# Interface mutations in a minibinder against a Rhodobacterales monooxygenase

The target is an antibiotic biosynthesis monooxygenase from Rhodobacterales, or possibly one domain of it. The binding site comprises a helix, the loop that follows it and a strand.

Target sequence: MQLLIRFDTNDRAAFREAYDAAREDRDQAGLTQLQLWEEAETPDRVWALYGVSDEDRARGWLTRTAALAPHVRDHETHFLATATAP

Starting minibinder, 68 residues: SLDELREIIRELRGFLTEDAQYLADSIQRRIDTDPELAEQQTGYYRNQFKIAVELERRYRAAQAAANN

Predicted starting complex, target first:
Amino acid sequence: MQLLIRFDTNDRAAFREAYDAAREDRDQAGLTQLQLWEEAETPDRVWALYGVSDEDRARGWLTRTAALAPHVRDHETHFLATATAP
Amino acid sequence: SLDELREIIRELRGFLTEDAQYLADSIQRRIDTDPELAEQQTGYYRNQFKIAVELERRYRAAQAAANN
């Protein structure tokens, strides 16, 4: 199980500071950061990909992101399973 | 809009999960302290609400299974 998130931030630098400071909270939610991207042509948009060890903890984290909330205008989240051949 | 956020709060207050109550409190605090920002973030909170709905459904399903 993986989680893909798009963050639409209002200040990418302030967002990154809050995001980096929340690492322990993500670790406790069973999220392992696999990638962190900044969009090349949309400077305030950040994408993250996580390995998910506990779906319920991950969902809990997504509903309790008070540290990130001041810096995020919108987000989009996708829980993803590895596609398997039919 | 602030009306949509107040509706979301009302629905969250009927949920069993603690995460739903935390989210309701967080939205209410934002409305109380910075309503312009709260309205700008309606999309953000709407997605958080969708996640909370799924979490509530999973919680209730787990409770029903445990009671059988």

On the target, the helical part of the site spans Glu55 to Thr63, the loop Arg64 to Val72, and the strand Arg73 to Thr77. The starting binder meets all three with its third helix, from Gln41 to Arg58, while Asp19 and Tyr22 of its second helix contact target Arg64.

All structures and binding changes described here are computed predictions, not laboratory measurements. Each mutant is made from the best design so far and compared with it.

## 1. Gln48Asn

Gln48Asn is predicted to render the binder neither more nor less potent at binding the target. The shorter amide, in the third helix, hydrogen-bonds to target His75 instead of the Leu62 backbone. Binder Asp19 gains contact with target Gly60, Thr63 and Arg64, while binder Asn47 and Ile51 lose contacts. These changes may offset one another, and the starting design is retained.

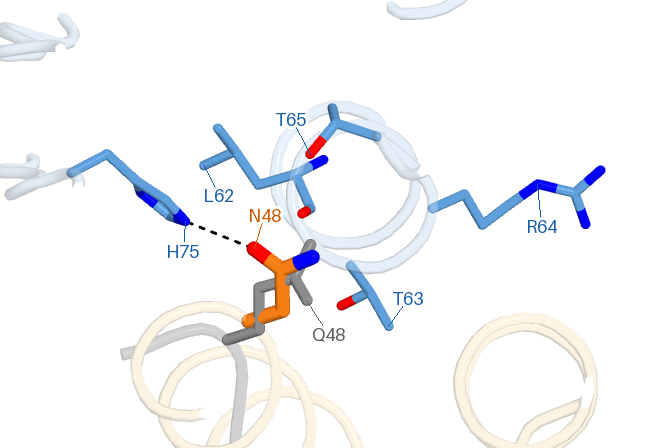
Gln48Asn, with the old side chain in gray, the new one in orange, and target Leu62, Thr63, Arg64, Thr65 and His75 in blue. Only one of the repeated predictions is pictured each time, with dashes for its possible hydrogen bonds; the text counts only contacts that most of the models share.

## 2. Arg58Glu

The Arg58Glu mutant's engagement with the target is expected to fade sharply. Arg58, in the third helix, forms salt bridges with target Glu55 and Asp56. The mutant cannot be placed reliably on the target, but a carboxylate facing this acidic pair would probably turn attraction into repulsion.

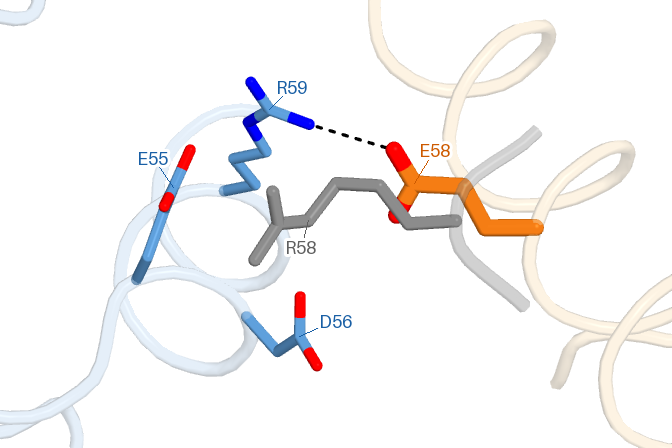
Arg58Glu beside target Glu55, Asp56 and Arg59.

## 3. Arg30Gln

Arg30Gln weakens predicted binding. Arg30, in the second helix, only grazes target Pro70, and glutamine makes no consistent contact. Elsewhere, binder Tyr44 loses its packing against target Asp74, and binder Asn47 shifts a hydrogen bond from the side chain of target His75 to its backbone. These small changes do not clearly explain the loss.

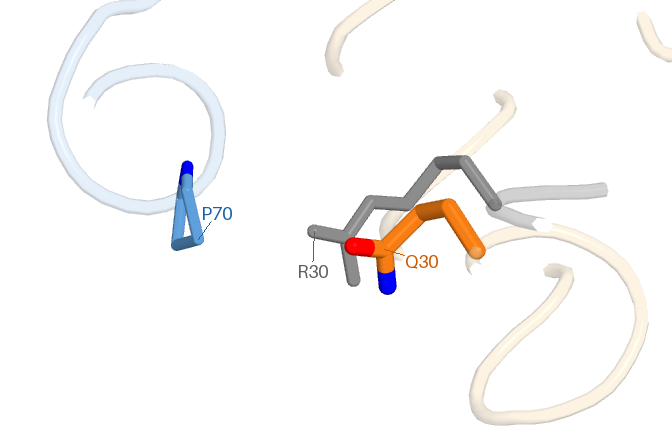
Arg30Gln near target Pro70.

## 4. Leu23Tyr

Leu23Tyr is predicted to render the binder less potent at binding the target. Leu23, in the second helix, lies at the fringe of the interface, just reaching target Thr63. The mutant's binding geometry is uncertain, so a poor fit for the bulky aromatic ring is only a possible explanation.

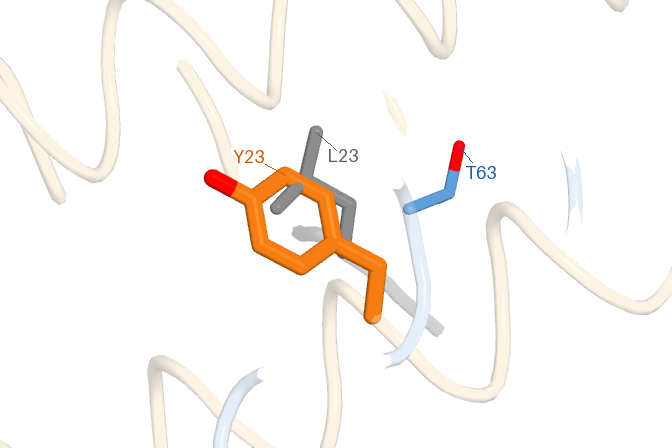
Leu23Tyr near target Thr63.

## 5. Leu55Gly

The Leu55Gly mutant's modelled engagement with the target fades markedly. Leu55, in the third helix, rests against target Asp56 and Arg59, and no dependable complex emerges without it. Glycine removes the packing surface and may also destabilize the helix that carries binder Arg58.

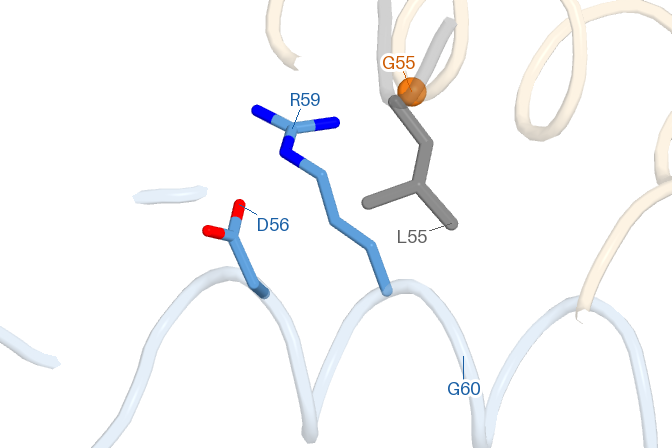
Leu55Gly with target Asp56, Arg59 and Gly60.

## 6. Gly43His

Gly43His weakens computed binding. Gly43, in the third helix, makes marginal contact with target Asp74, and the mutant's position on the target is unresolved. Having no side chain here may let the binder's backbone approach the target strand, which an imidazole ring could obstruct.

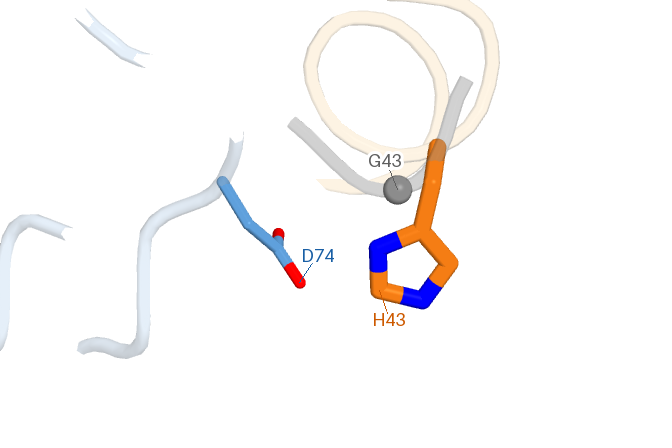
Gly43His next to target Asp74.

## 7. Gln48Thr

Gln48Thr is predicted to render the binder more potent at binding the target. Threonine gives up glutamine's hydrogen bond to the backbone of target Leu62, bonds to His75 and fits against Thr63. Binder Asp19 gains packing with target Gly60, Thr63 and Arg64, while binder Asn47 loses hydrogen bonds to target His75 and Thr77, and binder Ile51 leaves target Thr63.

The same surrounding changes and a bond to His75 accompany Gln48Asn without benefit, so the advantage probably lies in threonine's compact, hydroxyl-bearing side chain. This mutant becomes the best design so far.

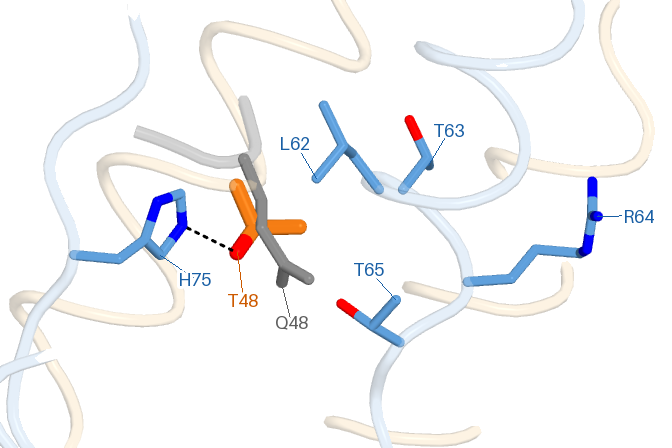
Gln48Thr among target Leu62, Thr63, Arg64, Thr65 and His75.

## 8. Ala52Thr

The Ala52Thr mutant's engagement with the target is expected to fade. Ala52, in the third helix, brushes target Thr63, whereas threonine presses against it and forms a hydrogen bond. However, binder Asp19 loses packing with target Gly60 and Arg64, as does binder Arg58 with target Arg59. The added bulk seems to gain a local bond at the expense of the wider fit.

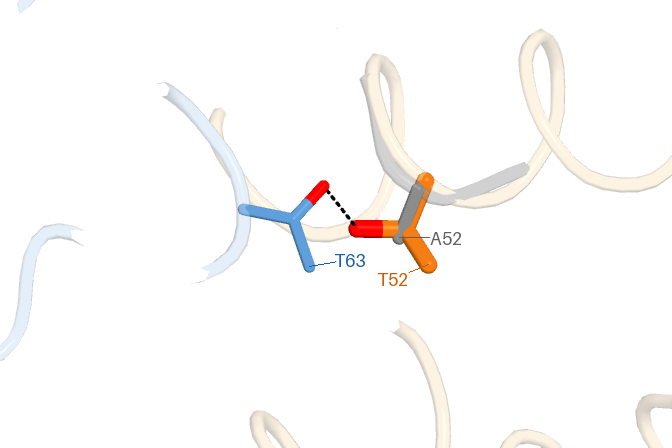
Ala52Thr facing target Thr63.

## 9. Asn47Phe

Asn47Phe greatly weakens predicted binding. In the best design so far, this third-helix asparagine lies against target His75 and hydrogen-bonds to its backbone and to Asp74. No reliable arrangement is found for the mutant. A phenyl ring cannot make these bonds and may be too large to sit beside the strand.

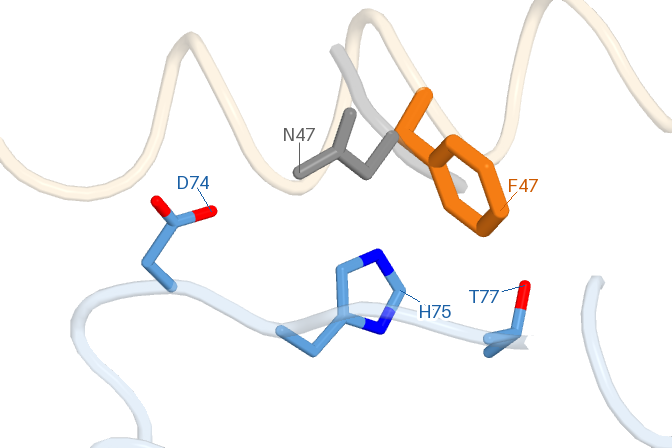
Asn47Phe with target Asp74, His75 and Thr77.

## 10. Ala52Arg

Ala52Arg is predicted to render the binder far less potent at binding the target. Arginine replaces alanine's light contact with a hydrogen bond to target Thr63, which binder Ile51 also reaches again. Yet binder Asp19 loses contact with target Gly60 and Thr63, and binder Leu23 with Thr63. As with threonine, a larger residue here appears to disturb the seating of the second helix.

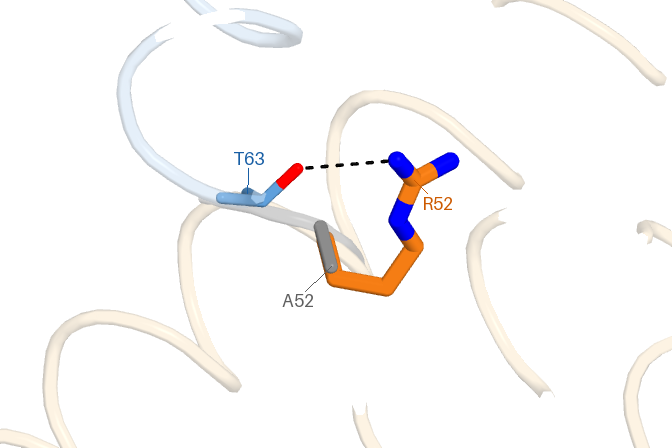
Ala52Arg facing target Thr63.

## 11. Arg58Gln

The Arg58Gln mutant's computed engagement with the target fades steeply. The salt bridges to target Glu55 and Asp56 disappear, and glutamine only skims these residues and Arg59. Removing the positive charge should relieve any repulsion from target Arg59, but that relief seems to be worth much less than the salt bridges.

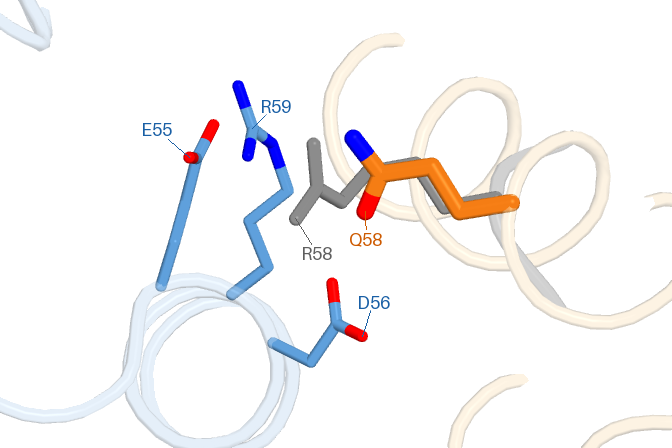
Arg58Gln beside target Glu55, Asp56 and Arg59.

## 12. Tyr44Phe

Tyr44Phe has essentially no effect on predicted binding. Removing the hydroxyl from this third-helix residue eliminates its hydrogen bonds to the side chain and backbone of target Thr65. The ring still lies against target Ala69, Val72 and His75 and now also meets Asp74, suggesting that aromatic packing matters more than the hydroxyl. Tyrosine is retained.

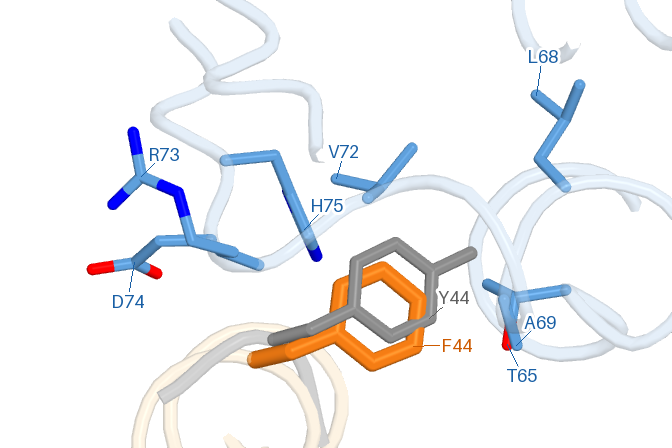
Tyr44Phe among target Thr65, Leu68, Ala69, Val72, Arg73, Asp74 and His75.

## 13. Arg58Leu

Arg58Leu is predicted to render the binder much less potent at binding the target. The mutant yields no trustworthy complex, and leucine has no charge to pair with target Glu55 and Asp56. Acidic, neutral polar and hydrophobic replacements all fare poorly, which points to a need for arginine's positive charge and reach.

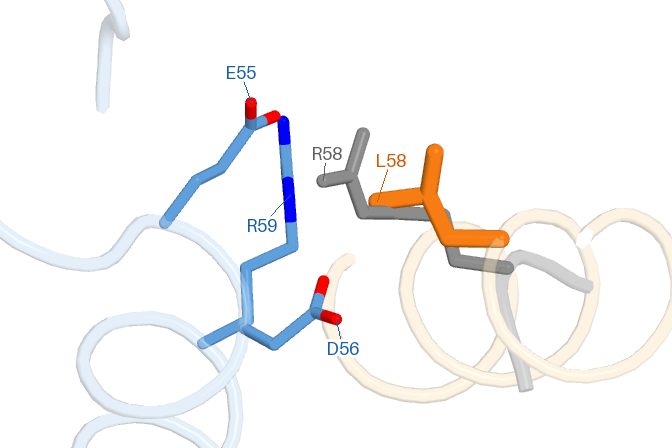
Arg58Leu beside target Glu55, Asp56 and Arg59.

## 14. Leu55Phe

The Leu55Phe mutant's engagement with the target is expected to fade substantially. Phenylalanine preserves leucine's contacts with target Asp56 and Arg59 and extends to Gly60, while binder Ile51 loses contact with target Arg59. The ring may crowd its neighbors, although the contacts do not explain so large a penalty.

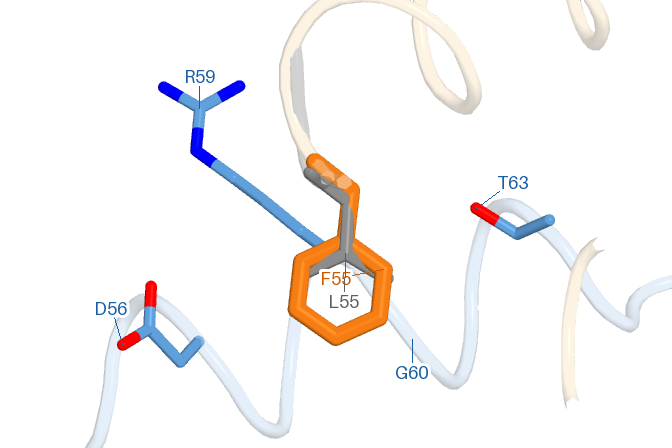
Leu55Phe with target Asp56, Arg59, Gly60 and Thr63.

## 15. Leu23Glu

Leu23Glu greatly improves predicted binding. Where leucine meets only target Thr63, glutamate also lies against Thr65 and hydrogen-bonds to its side chain and backbone. Binder Tyr44 and Thr48 gain packing with Thr65 too, although Tyr44 loses its bond to that residue's backbone.

A carboxylate can accept hydrogen bonds from both a hydroxyl and a backbone amide, which plausibly suits this loop better than leucine or tyrosine does. The mutant, carrying Gln48Thr and Leu23Glu, becomes the best design so far.

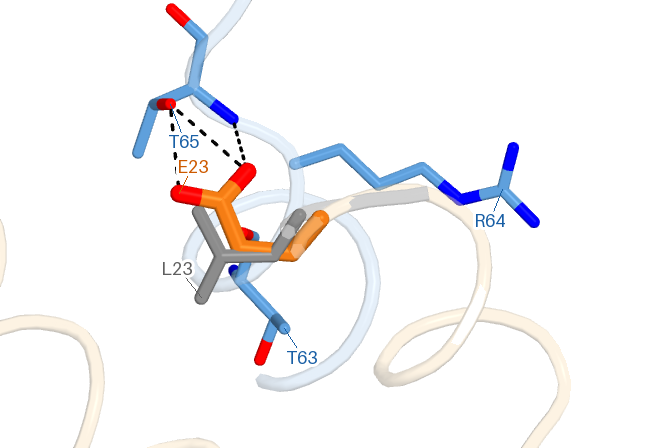
Leu23Glu with target Thr63, Arg64 and Thr65.

## 16. Thr48Ser

Thr48Ser is predicted to render the binder more potent at binding the target. Serine gives up threonine's packing with target Thr63 and Thr65 but keeps the hydrogen bond to His75. It also bonds to the backbone of target Leu62 and, through its own backbone, to His75.

Binder Leu37 and Gln41 gain contacts around target Ala69 and Pro70, although Gln41 loses its bond to the backbone of target Val72 and binder Asp19 its packing with target Arg64. Dropping the methyl group may let the helix settle more favorably. Serine is carried forward alongside Glu23.

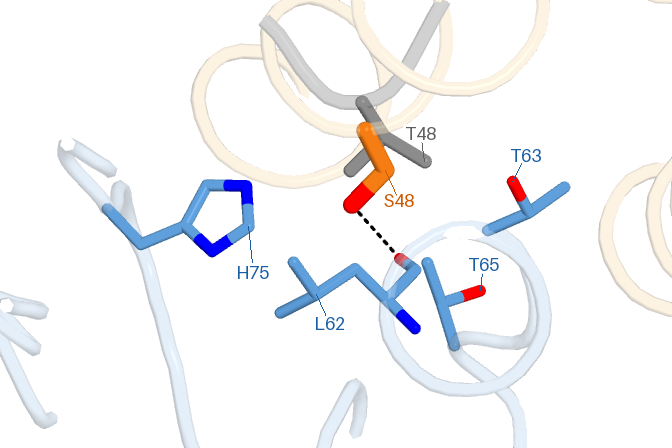
Thr48Ser among target Leu62, Thr63, Thr65 and His75.

## 17. Ala52Val

The Ala52Val mutant's modelled engagement with the target fades sharply. Ala52 now sits directly against target Thr63, and with valine the binder cannot be positioned with certainty. Together with the threonine and arginine results, this suggests that there is little room for more than a methyl group.

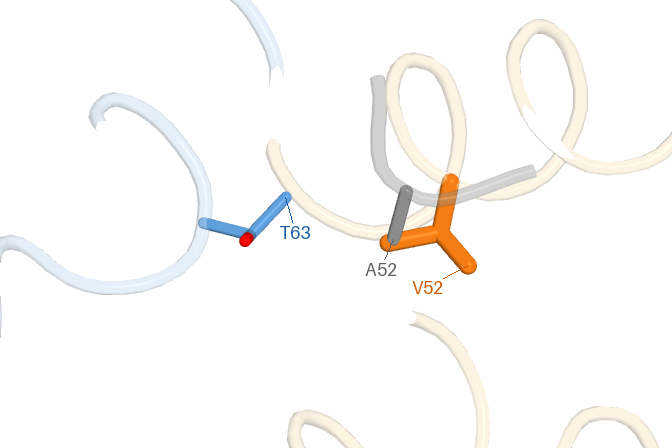
Ala52Val facing target Thr63.

## 18. Leu55Ala

Leu55Ala weakens computed binding. Alanine loses leucine's contact with target Asp56 and scarcely reaches Arg59, although binder Asn47 gains packing with target His75. Since glycine and phenylalanine are also unfavorable, leucine's intermediate size seems to match the space, and it is retained.

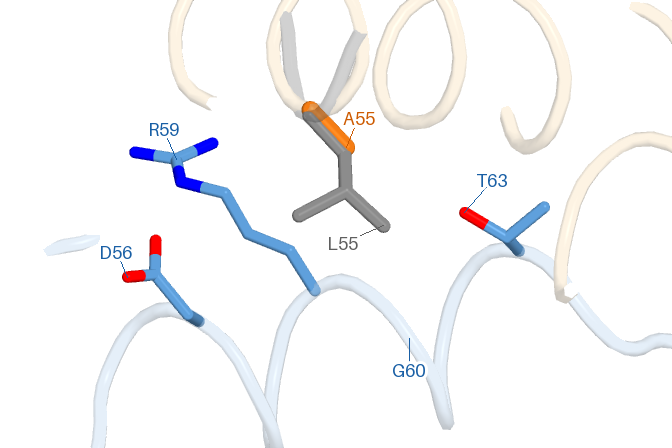
Leu55Ala with target Asp56, Arg59, Gly60 and Thr63.

## The final design and the target's preferences

The best design overall is mutant 16, which differs from the start by Leu23Glu and Gln48Ser. It is predicted to bind far better than the starting design, and its interface is modelled with confidence.

Final sequence: SLDELREIIRELRGFLTEDAQYEADSIQRRIDTDPELAEQQTGYYRNSFKIAVELERRYRAAQAAANN

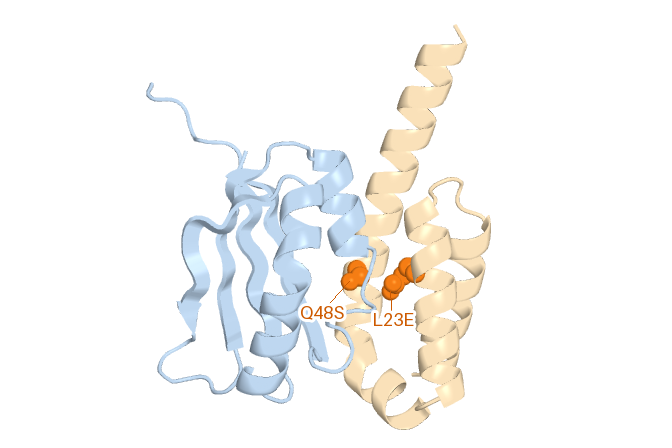
The final complex, with the target in pale blue, the binder in pale orange, and the side chains changed by Leu23Glu and Gln48Ser as orange spheres.

Against the target helix, the predictions favor a long, positive side chain at binder position 58, where arginine pairs with target Glu55 and Asp56. They also favor a medium-sized aliphatic leucine at 55 and a small alanine at 52. Along the loop and strand, they favor glutamate at 23 to bond with target Thr65, asparagine at 47 for target Asp74 and His75, and a small hydroxyl residue at 48, preferably serine, to link target Leu62 and His75. Tyrosine and phenylalanine serve about equally at 44. Binder Asp19, Gln41 and Ile51 also help form the modelled interface, but their alternatives are untested.

The predictions disfavor removing the positive charge at binder position 58, shrinking or enlarging Leu55, and replacing Arg30 with glutamine. They also argue against aromatic rings at 23, 43 and 47, and against added bulk at 52, even when it brings a new hydrogen bond.